A helical minibinder against an Ilumatobacter transcriptional repressor

An arginine projecting from a helix was the most distinctive residue of the site on the target, a transcriptional repressor from Ilumatobacter. Around it lay further arginines, an alanine, a threonine and a loop histidine.

Target sequence, possibly one domain of the protein: MDANDESVTRLDVETVDGWTIGDAQAILRTHNCRATGPRVAVLTALLRHGGPIDAGELTTLAQAEAAGIHEATVYRTISVLSDRGIVTHVHAGHGPSLVRLGGDHGLVAVCRDCGGITSVPADTVGRFVSEARDAIGFTLEPGHFALEGVCGQCIQNGSEQPEDQGQL

Starting 76-residue minibinder: SKMRRKQAEFAKKLIKAVRKFRNGIISKKEFKKLIKKLIKKFFEYLDSVDEDELSEEEENAIDDFLDYMGNTIDAA

The predicted pose of the binder on its target:
């Protein structure tokens, strides 16, 4: 049944910043991953979200992309995509594990109090990685972890400040 | 296939749990706990499987089976 030949150009569906089912299929093909319904749904949802997302929230978004997918199937799908490097898991301190695109190398900070996620500027990441290499001989991989802290807003609201000052 | 035989193994356990629940032998909470455990064990089996060696039919069957087990929990 090839009735879903709904090839649309990016000009016909959404702007360049808008992701389509065709974009998800192309990514899956590039990674030698069969484009099953659940894989397309999960990947499309993740692309449209645009950043790290809790697996439970991703499940909700994937179900909106394709009705009838149970959360168990979504979790399995995330595992398959992760094994292929299409998505990665990011651990954010005591919070739930986050899922992001495998090509997303940005370092993020997660607030332990509100759960807010903020991108660390690329220049700051570069200096951090360089200084870590110089200090301890590690070549850090920023895309594989998130930093845990307290955001400025939560500090203004009376949250306790982190006690990590001066640690190397 | 090996995958089909393994799914049949899990399906037999699922059917037994459903019969126990419908006959009042186990509670709703115990039934949901059993099915969640079956899903977890099925995931553990899937971790041992080479995804590159699965056929399209086998991949679809895995997804369908997971949907079925999950929907069985939700319906209880």
């Amino acid at each position: 049944m090839d009735a879903n030949d709904e090839s649309v150009t990016r000009l016909d569906v959404e702007t360049v910043d808008g992701w389509t089912i065709g974009d998800a299929q192309a990514i899956l093909r590039t990674h030698n991953c069969r484009a099953t319904g659940p894989r397309v749904a999960v990947l499309t949802a993740l692309l449209r979200h645009g950043g790290p997302i809790d697996a439970g929230e991703l499940t909700t978004l994937a179900q909106a992309e394709a009705a009838g997918i149970h959360e168990a199937t979504v979790y399995r799908t995330i595992s398959v995509l992760s094994d292929r490097g299409i998505v990665t898991h990011v651990h954010a301190g005591h919070g739930p594990s986050l899922v992001r695109l495998g090509g997303d190398h940005g370092l993020v900070a997660v607030c332990r109090d509100c759960g807010g996620i903020t991108s660390v500027p690329a220049d700051t990441v570069g200096r951090f990685v360089s200084e870590a290499r110089d200090a301890i001989g590690f070549t850090l991989e920023p895309g594989h972890f998130a930093l845990e802290g307290v955001c400025g807003q939560c500090i203004q609201n009376g949250s306790e400040q982190p006690e990590d000052q001066g640690q190397l | 296939s090996k995958m089909r035989r393994k799914q049949a193994e899990f399906a037999k356990k699922l059917i037994k749990a459903v019969r126990k629940f419908r006959n009042g032998i186990i509670s709703k909470k115990e039934f949901k706990k059993l099915i969640k455990k079956l899903i977890k064990k099925f995931f553990e089996y899937l971790d041992s499987v080479d995804e590159d060696e699965l056929s399209e039919e086998e991949e679809n069957a895995i997804d369908d089976f997971l949907d079925y087990m999950g929907n069985t929990i939700d319906a209880a």

All structures and outcomes were computed rather than measured, with each gain or loss reflecting how a structure prediction model rated the mutant's interface. Each mutant was made from, and compared with, the best design so far, called the incumbent.

The first mutant combined E59N and D63E in the binder's third helix. Glu59 had formed salt bridges with target Arg34 and Arg39, while Asp63 lay against target Pro38 and Thr73. The mutant scored below the starting design and could not be placed reliably on the target. Lost charge or a longer side chain at position 63 could have been responsible.

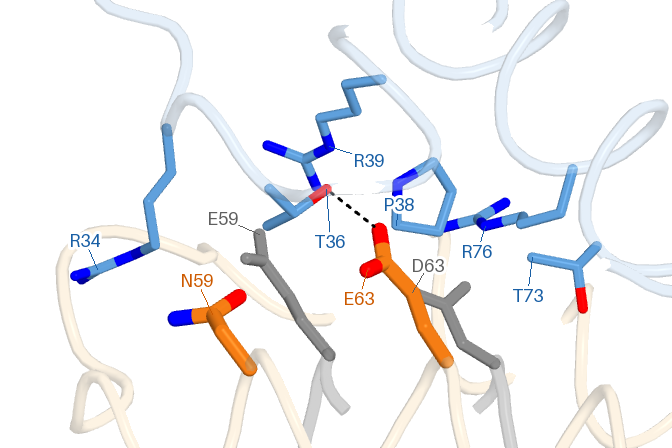
Binder mutations E59N and D63E, with old side chains gray, new ones orange, and target residues, including Arg34, Arg39 and Thr73, blue. These views use one predicted model apiece and draw its polar contacts as dashes; the description keeps to bonds found in a majority of the models.

I62W and L66H altered the same helix, where Ile62 had grazed target Arg76 and Leu66 had rested on target Ala72, Thr73 and Arg76. A large predicted loss followed, and no dependable binding arrangement emerged. A bulky indole may have crowded the arginine, or a polar imidazole may have suited the leucine's position poorly.

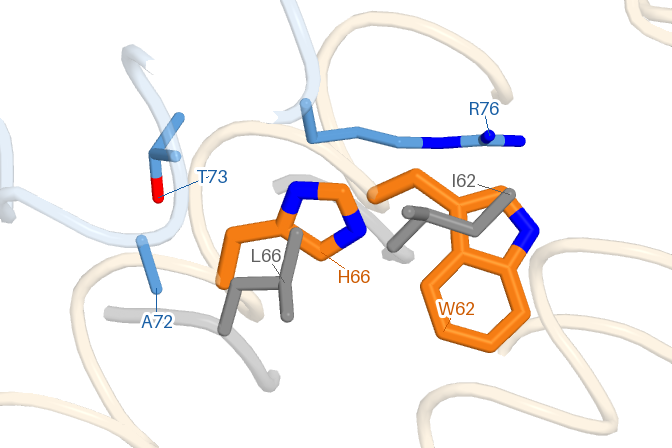
I62W and L66H beside target Ala72, Thr73 and Arg76.

The next mutant paired L54I, at a loop residue lightly touching target Arg34 and Arg76, with D67T in the third helix. Asp67 had hydrogen-bonded to target Thr73 and the backbone of target His70. The pair scored below the incumbent, with its placement uncertain. Threonine branches close to the backbone and perhaps could not reproduce those bonds, although its effect was not isolated.

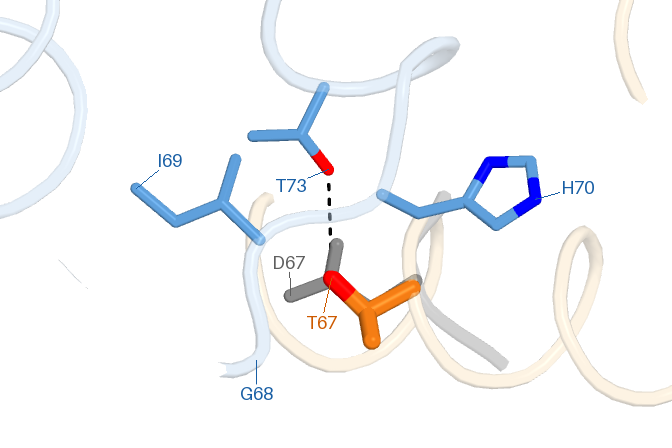
D67T beside target Gly68, Ile69, His70 and Thr73.

E59N then recurred with D74E, changing both the partner of target Arg34 and Arg39 and a third-helix aspartate hydrogen-bonded to target His70. The predicted loss was large, and the modelled complex was unreliable. Both mutants containing Asn59 had now lost ground, which suggested a need for negative charge there without proving it.

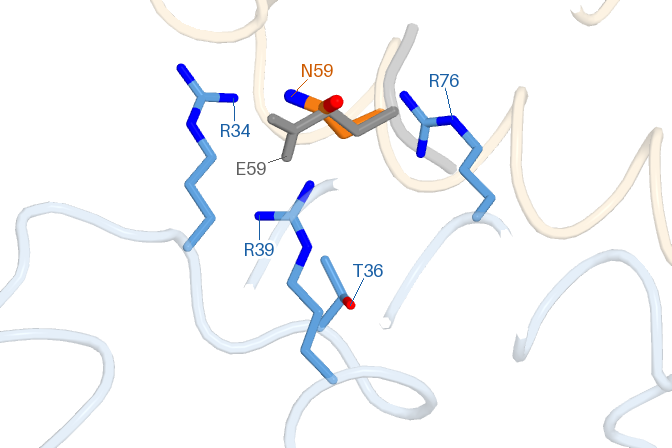
E59N with target Arg34, Thr36, Arg39 and Arg76.

E51I replaced a loop glutamate that formed a salt bridge with target Arg76, and the accompanying D67N replaced the aspartate bonded to target His70 and Thr73. This mutant scored above the starting design and became the incumbent. Ile51 brushed target Val80 and Arg84, while Asn67 retained the hydrogen bonds. Asparagine has nearly the shape of aspartate and can also donate hydrogen bonds, which may have suited the target's loop, but either mutation could have supplied the gain.

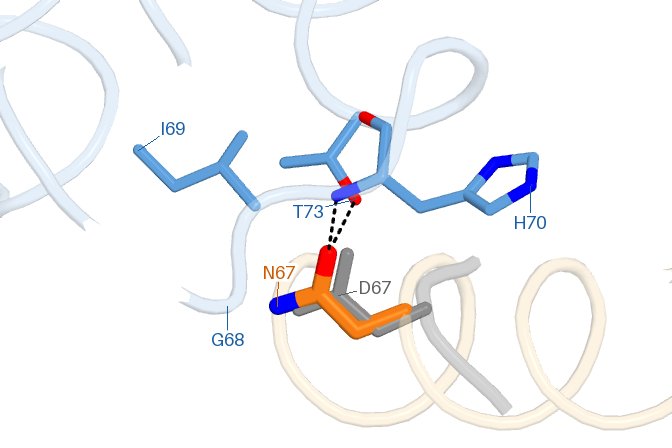
D67N beside target Gly68, Ile69, His70 and Thr73.

D47E lengthened a second-helix acid paired with target Arg76, while E59D shortened the acid paired with target Arg34 and Arg39. The result was a predicted gain, and both were carried forward. Glu47 had no persistent contact, whereas Asp59 kept its salt bridges and also engaged target Arg76, as did binder Ile62 and Asp63. Binder Leu46 loosened its contact with that arginine. The shorter acid may have seated the third helix better, though the two mutations were not tested separately.

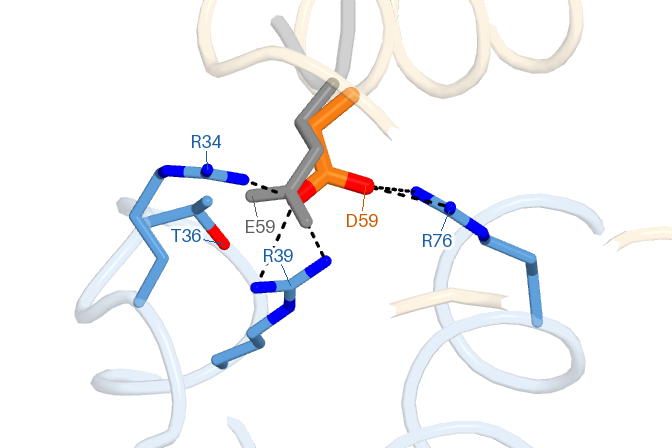
E59D among target Arg34, Thr36, Arg39 and Arg76.

L46F enlarged the second-helix leucine that now only skimmed target Arg76. It scored below the incumbent. Phe46 found no lasting contact with the target, although binder Glu47 gained a hydrogen bond to target Ser79. The ring possibly fitted poorly in a space suited to leucine.

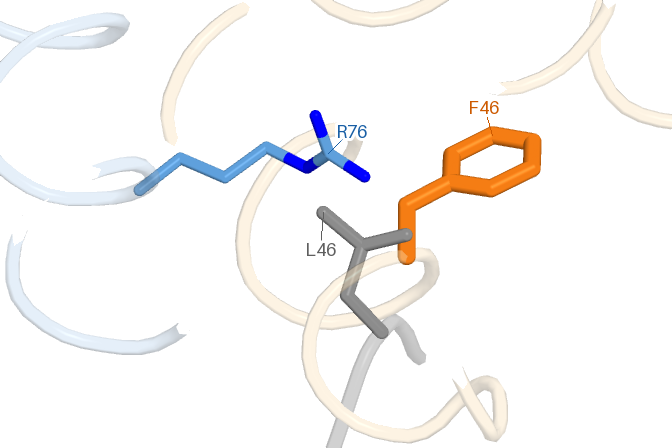
L46F near target Arg76.

Q7I changed a first-helix glutamine that had no regular contact with the target. It produced a predicted gain and was retained. Ile7 made no such contact either, so the interface contacts did not explain the result.

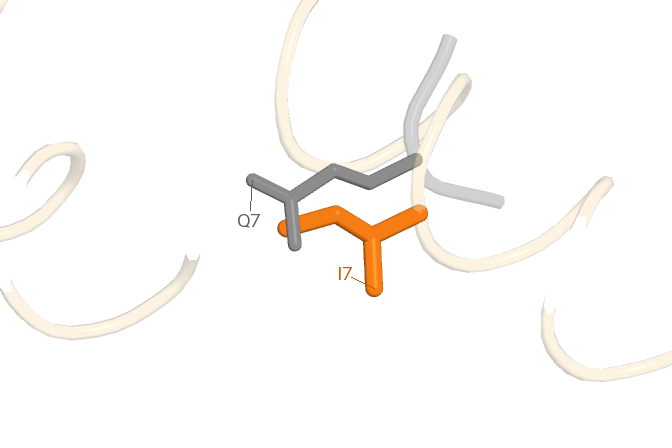
Q7I in the binder, with no target residue near enough to draw.

In the second helix, F43L replaced a ring lying against target Ala72 and Arg76. The prediction was essentially unchanged, and the incumbent stood. Leu43 touched only the arginine, and binder Asp59 lost its backbone hydrogen bond with that residue. An aromatic side chain thus appeared dispensable here.

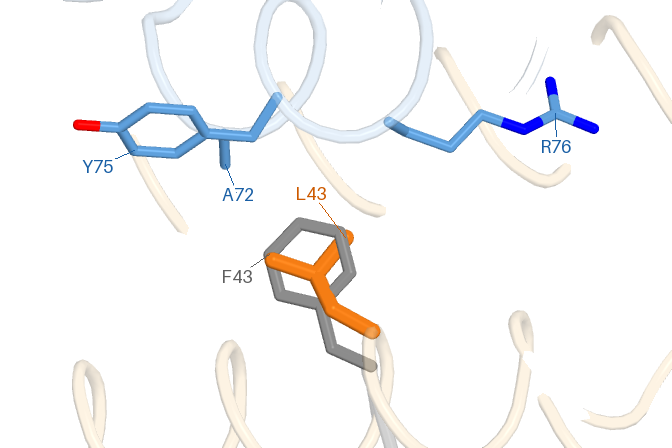
F43L beside target Ala72, Tyr75 and Arg76.

D59Y and D74L exchanged two third-helix acids, the first paired with target Arg34, Arg39 and Arg76, the second bonded to target His70. The mutant scored far below the incumbent and had no convincing docked position. This was again consistent with the arginines favoring an acid at binder position 59, although the change at 74 may also have mattered.

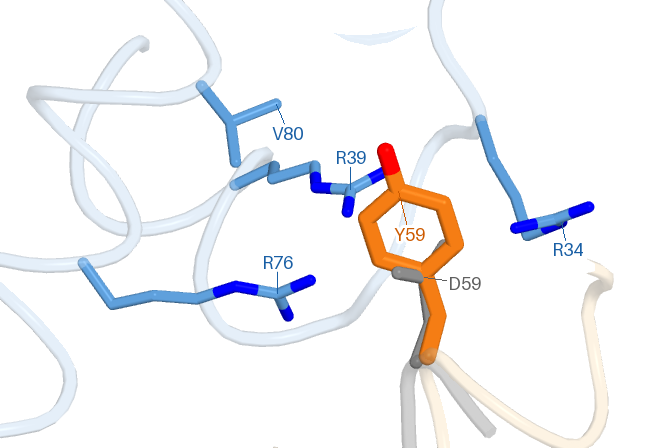
D59Y, with the mutant laid onto the earlier design's pose, near target Arg34, Arg39, Arg76 and Val80.

L14H and I15R put polar side chains in place of two hydrophobic first-helix residues, neither in sustained contact with the target. The mutant scored about level with the incumbent and was not kept. The new residues also stayed out of the interface, probably explaining the indifference.

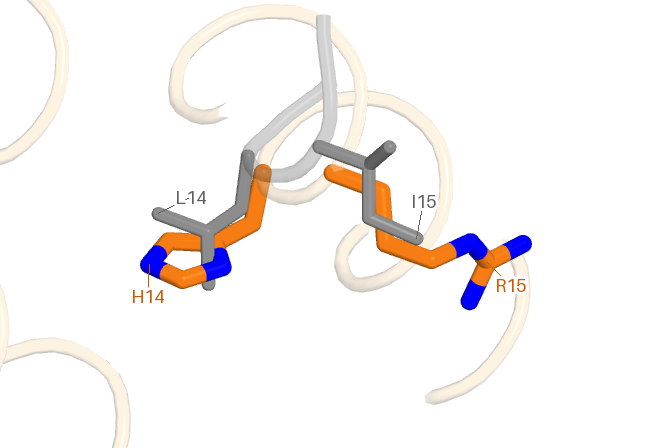
L14H and I15R in the binder, with no target residue within drawing range.

L66Q and N71F came next in the third helix, where Leu66 sat against target Ala72, Thr73 and Arg76, and Asn71 just reached target His70. Together they brought a large predicted loss. Phe71 spread over target Gly68, Ile69 and His70, but Gln66 lost target Ala72, and binder Phe43 parted from both Ala72 and Arg76. As with the earlier histidine, a polar residue at position 66 may have disrupted hydrophobic packing, and the added loop contacts apparently did not compensate.

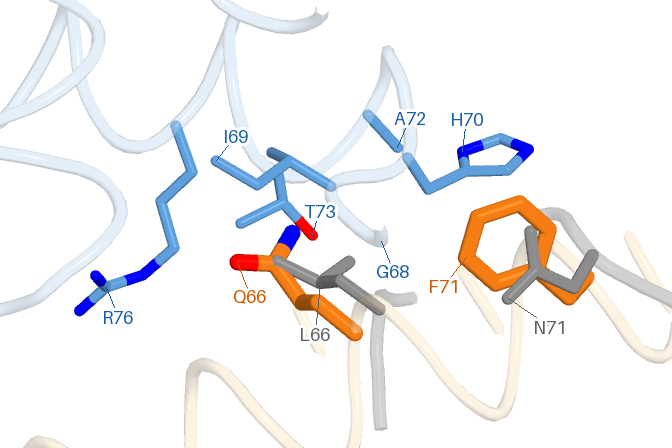
L66Q and N71F with target residues including His70, Ala72, Thr73 and Arg76.

F43L returned alongside D50P in the loop and I73M in the third helix. Of the old residues, only Phe43 had consistently touched the target, at Ala72 and Arg76. The combination scored above the incumbent and replaced it. Binder Leu43 and Leu46 lay against target Arg76, binder Ile39 met target Ala72, and Met73 grazed target His70, while binder Asp59 and Asp63 gave up their salt bridges to Arg76. Because F43L alone had been neutral, the gain probably required the proline, the methionine or both.

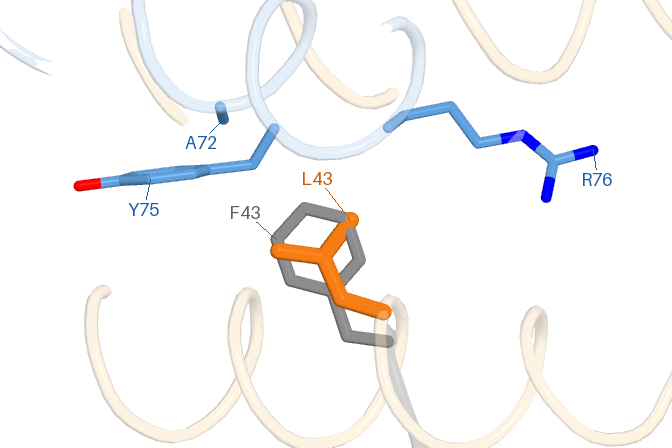
F43L with target Ala72, Tyr75 and Arg76.

E56F substituted a ring for a third-helix glutamate resting on target Arg34. Neither a gain nor a loss was predicted, and the incumbent remained. Phe56 rested on the same arginine, suggesting that this contact did not depend on charge.

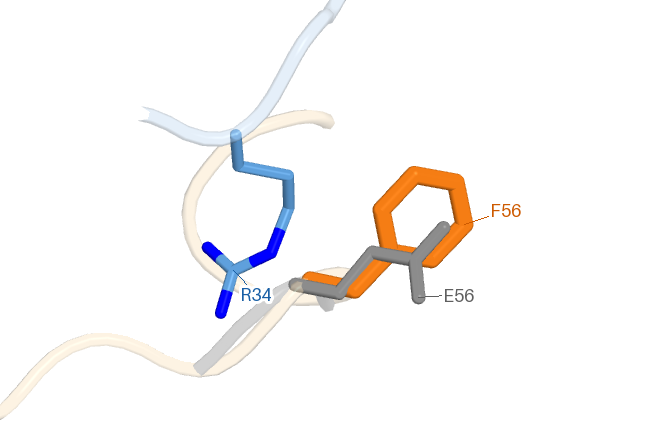
E56F beside target Arg34.

S55D changed a loop serine joined to target Arg34 by a backbone hydrogen bond. The mutant scored about the same as the incumbent and was not adopted. Asp55 made only glancing contact with the arginine, so the extra charge seemingly found no useful pairing.

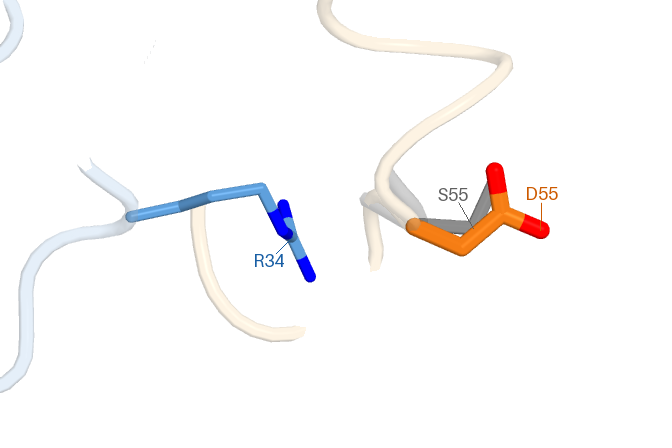
S55D beside target Arg34.

The best design overall therefore carried Q7I, F43L, D47E, D50P, E51I, E59D, D67N and I73M. It scored far above the starting design, and its interface was predicted with confidence.

Final sequence: SKMRRKIAEFAKKLIKAVRKFRNGIISKKEFKKLIKKLIKKFLEYLESVPIDELSEEEDNAIDDFLNYMGNTMDAA

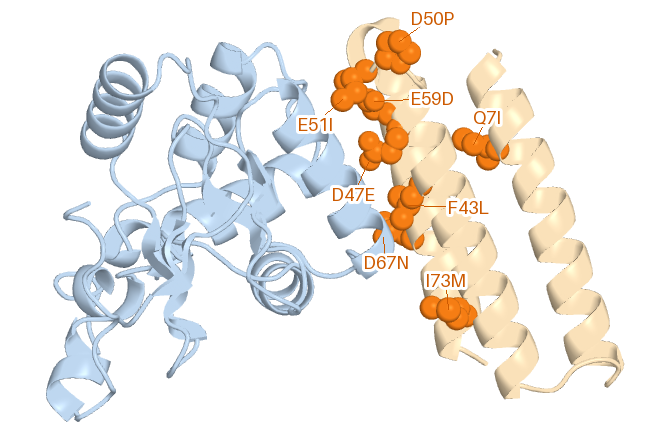
The final complex, with the target pale blue, the binder pale orange, and side chains that differ from the start as orange spheres.

Taken together, the predictions favored a binder that laid aliphatic side chains against target Ala72 and Arg76, supplied by Ile39, Leu43, Leu46, Ile62 and Leu66, with Ile51 reaching target Val80 and Asp83. Phenylalanine served about equally at position 43, and salt bridges to Arg76 appeared dispensable. Around this patch, the favored design placed a short acid at position 59 to pair with target Arg34 and Arg39, and the never-varied Asp52 opposite target Arg84. Binder Asp63, Asn67, Gly70 and Asp74 provided hydrogen bonds to the target's His70 and Thr73 region, and Glu47 bonded to target Ser79.

The predictions disfavored phenylalanine at binder position 46. On the less certain evidence of paired mutations, they also argued against an uncharged residue at 59, a polar one at 66, tryptophan at 62, threonine at 67, and replacing the aspartates at 63 and 74. They favored keeping the acid that already bridged the target's arginines, whereas adding one at 55 or removing one at 56 made little difference.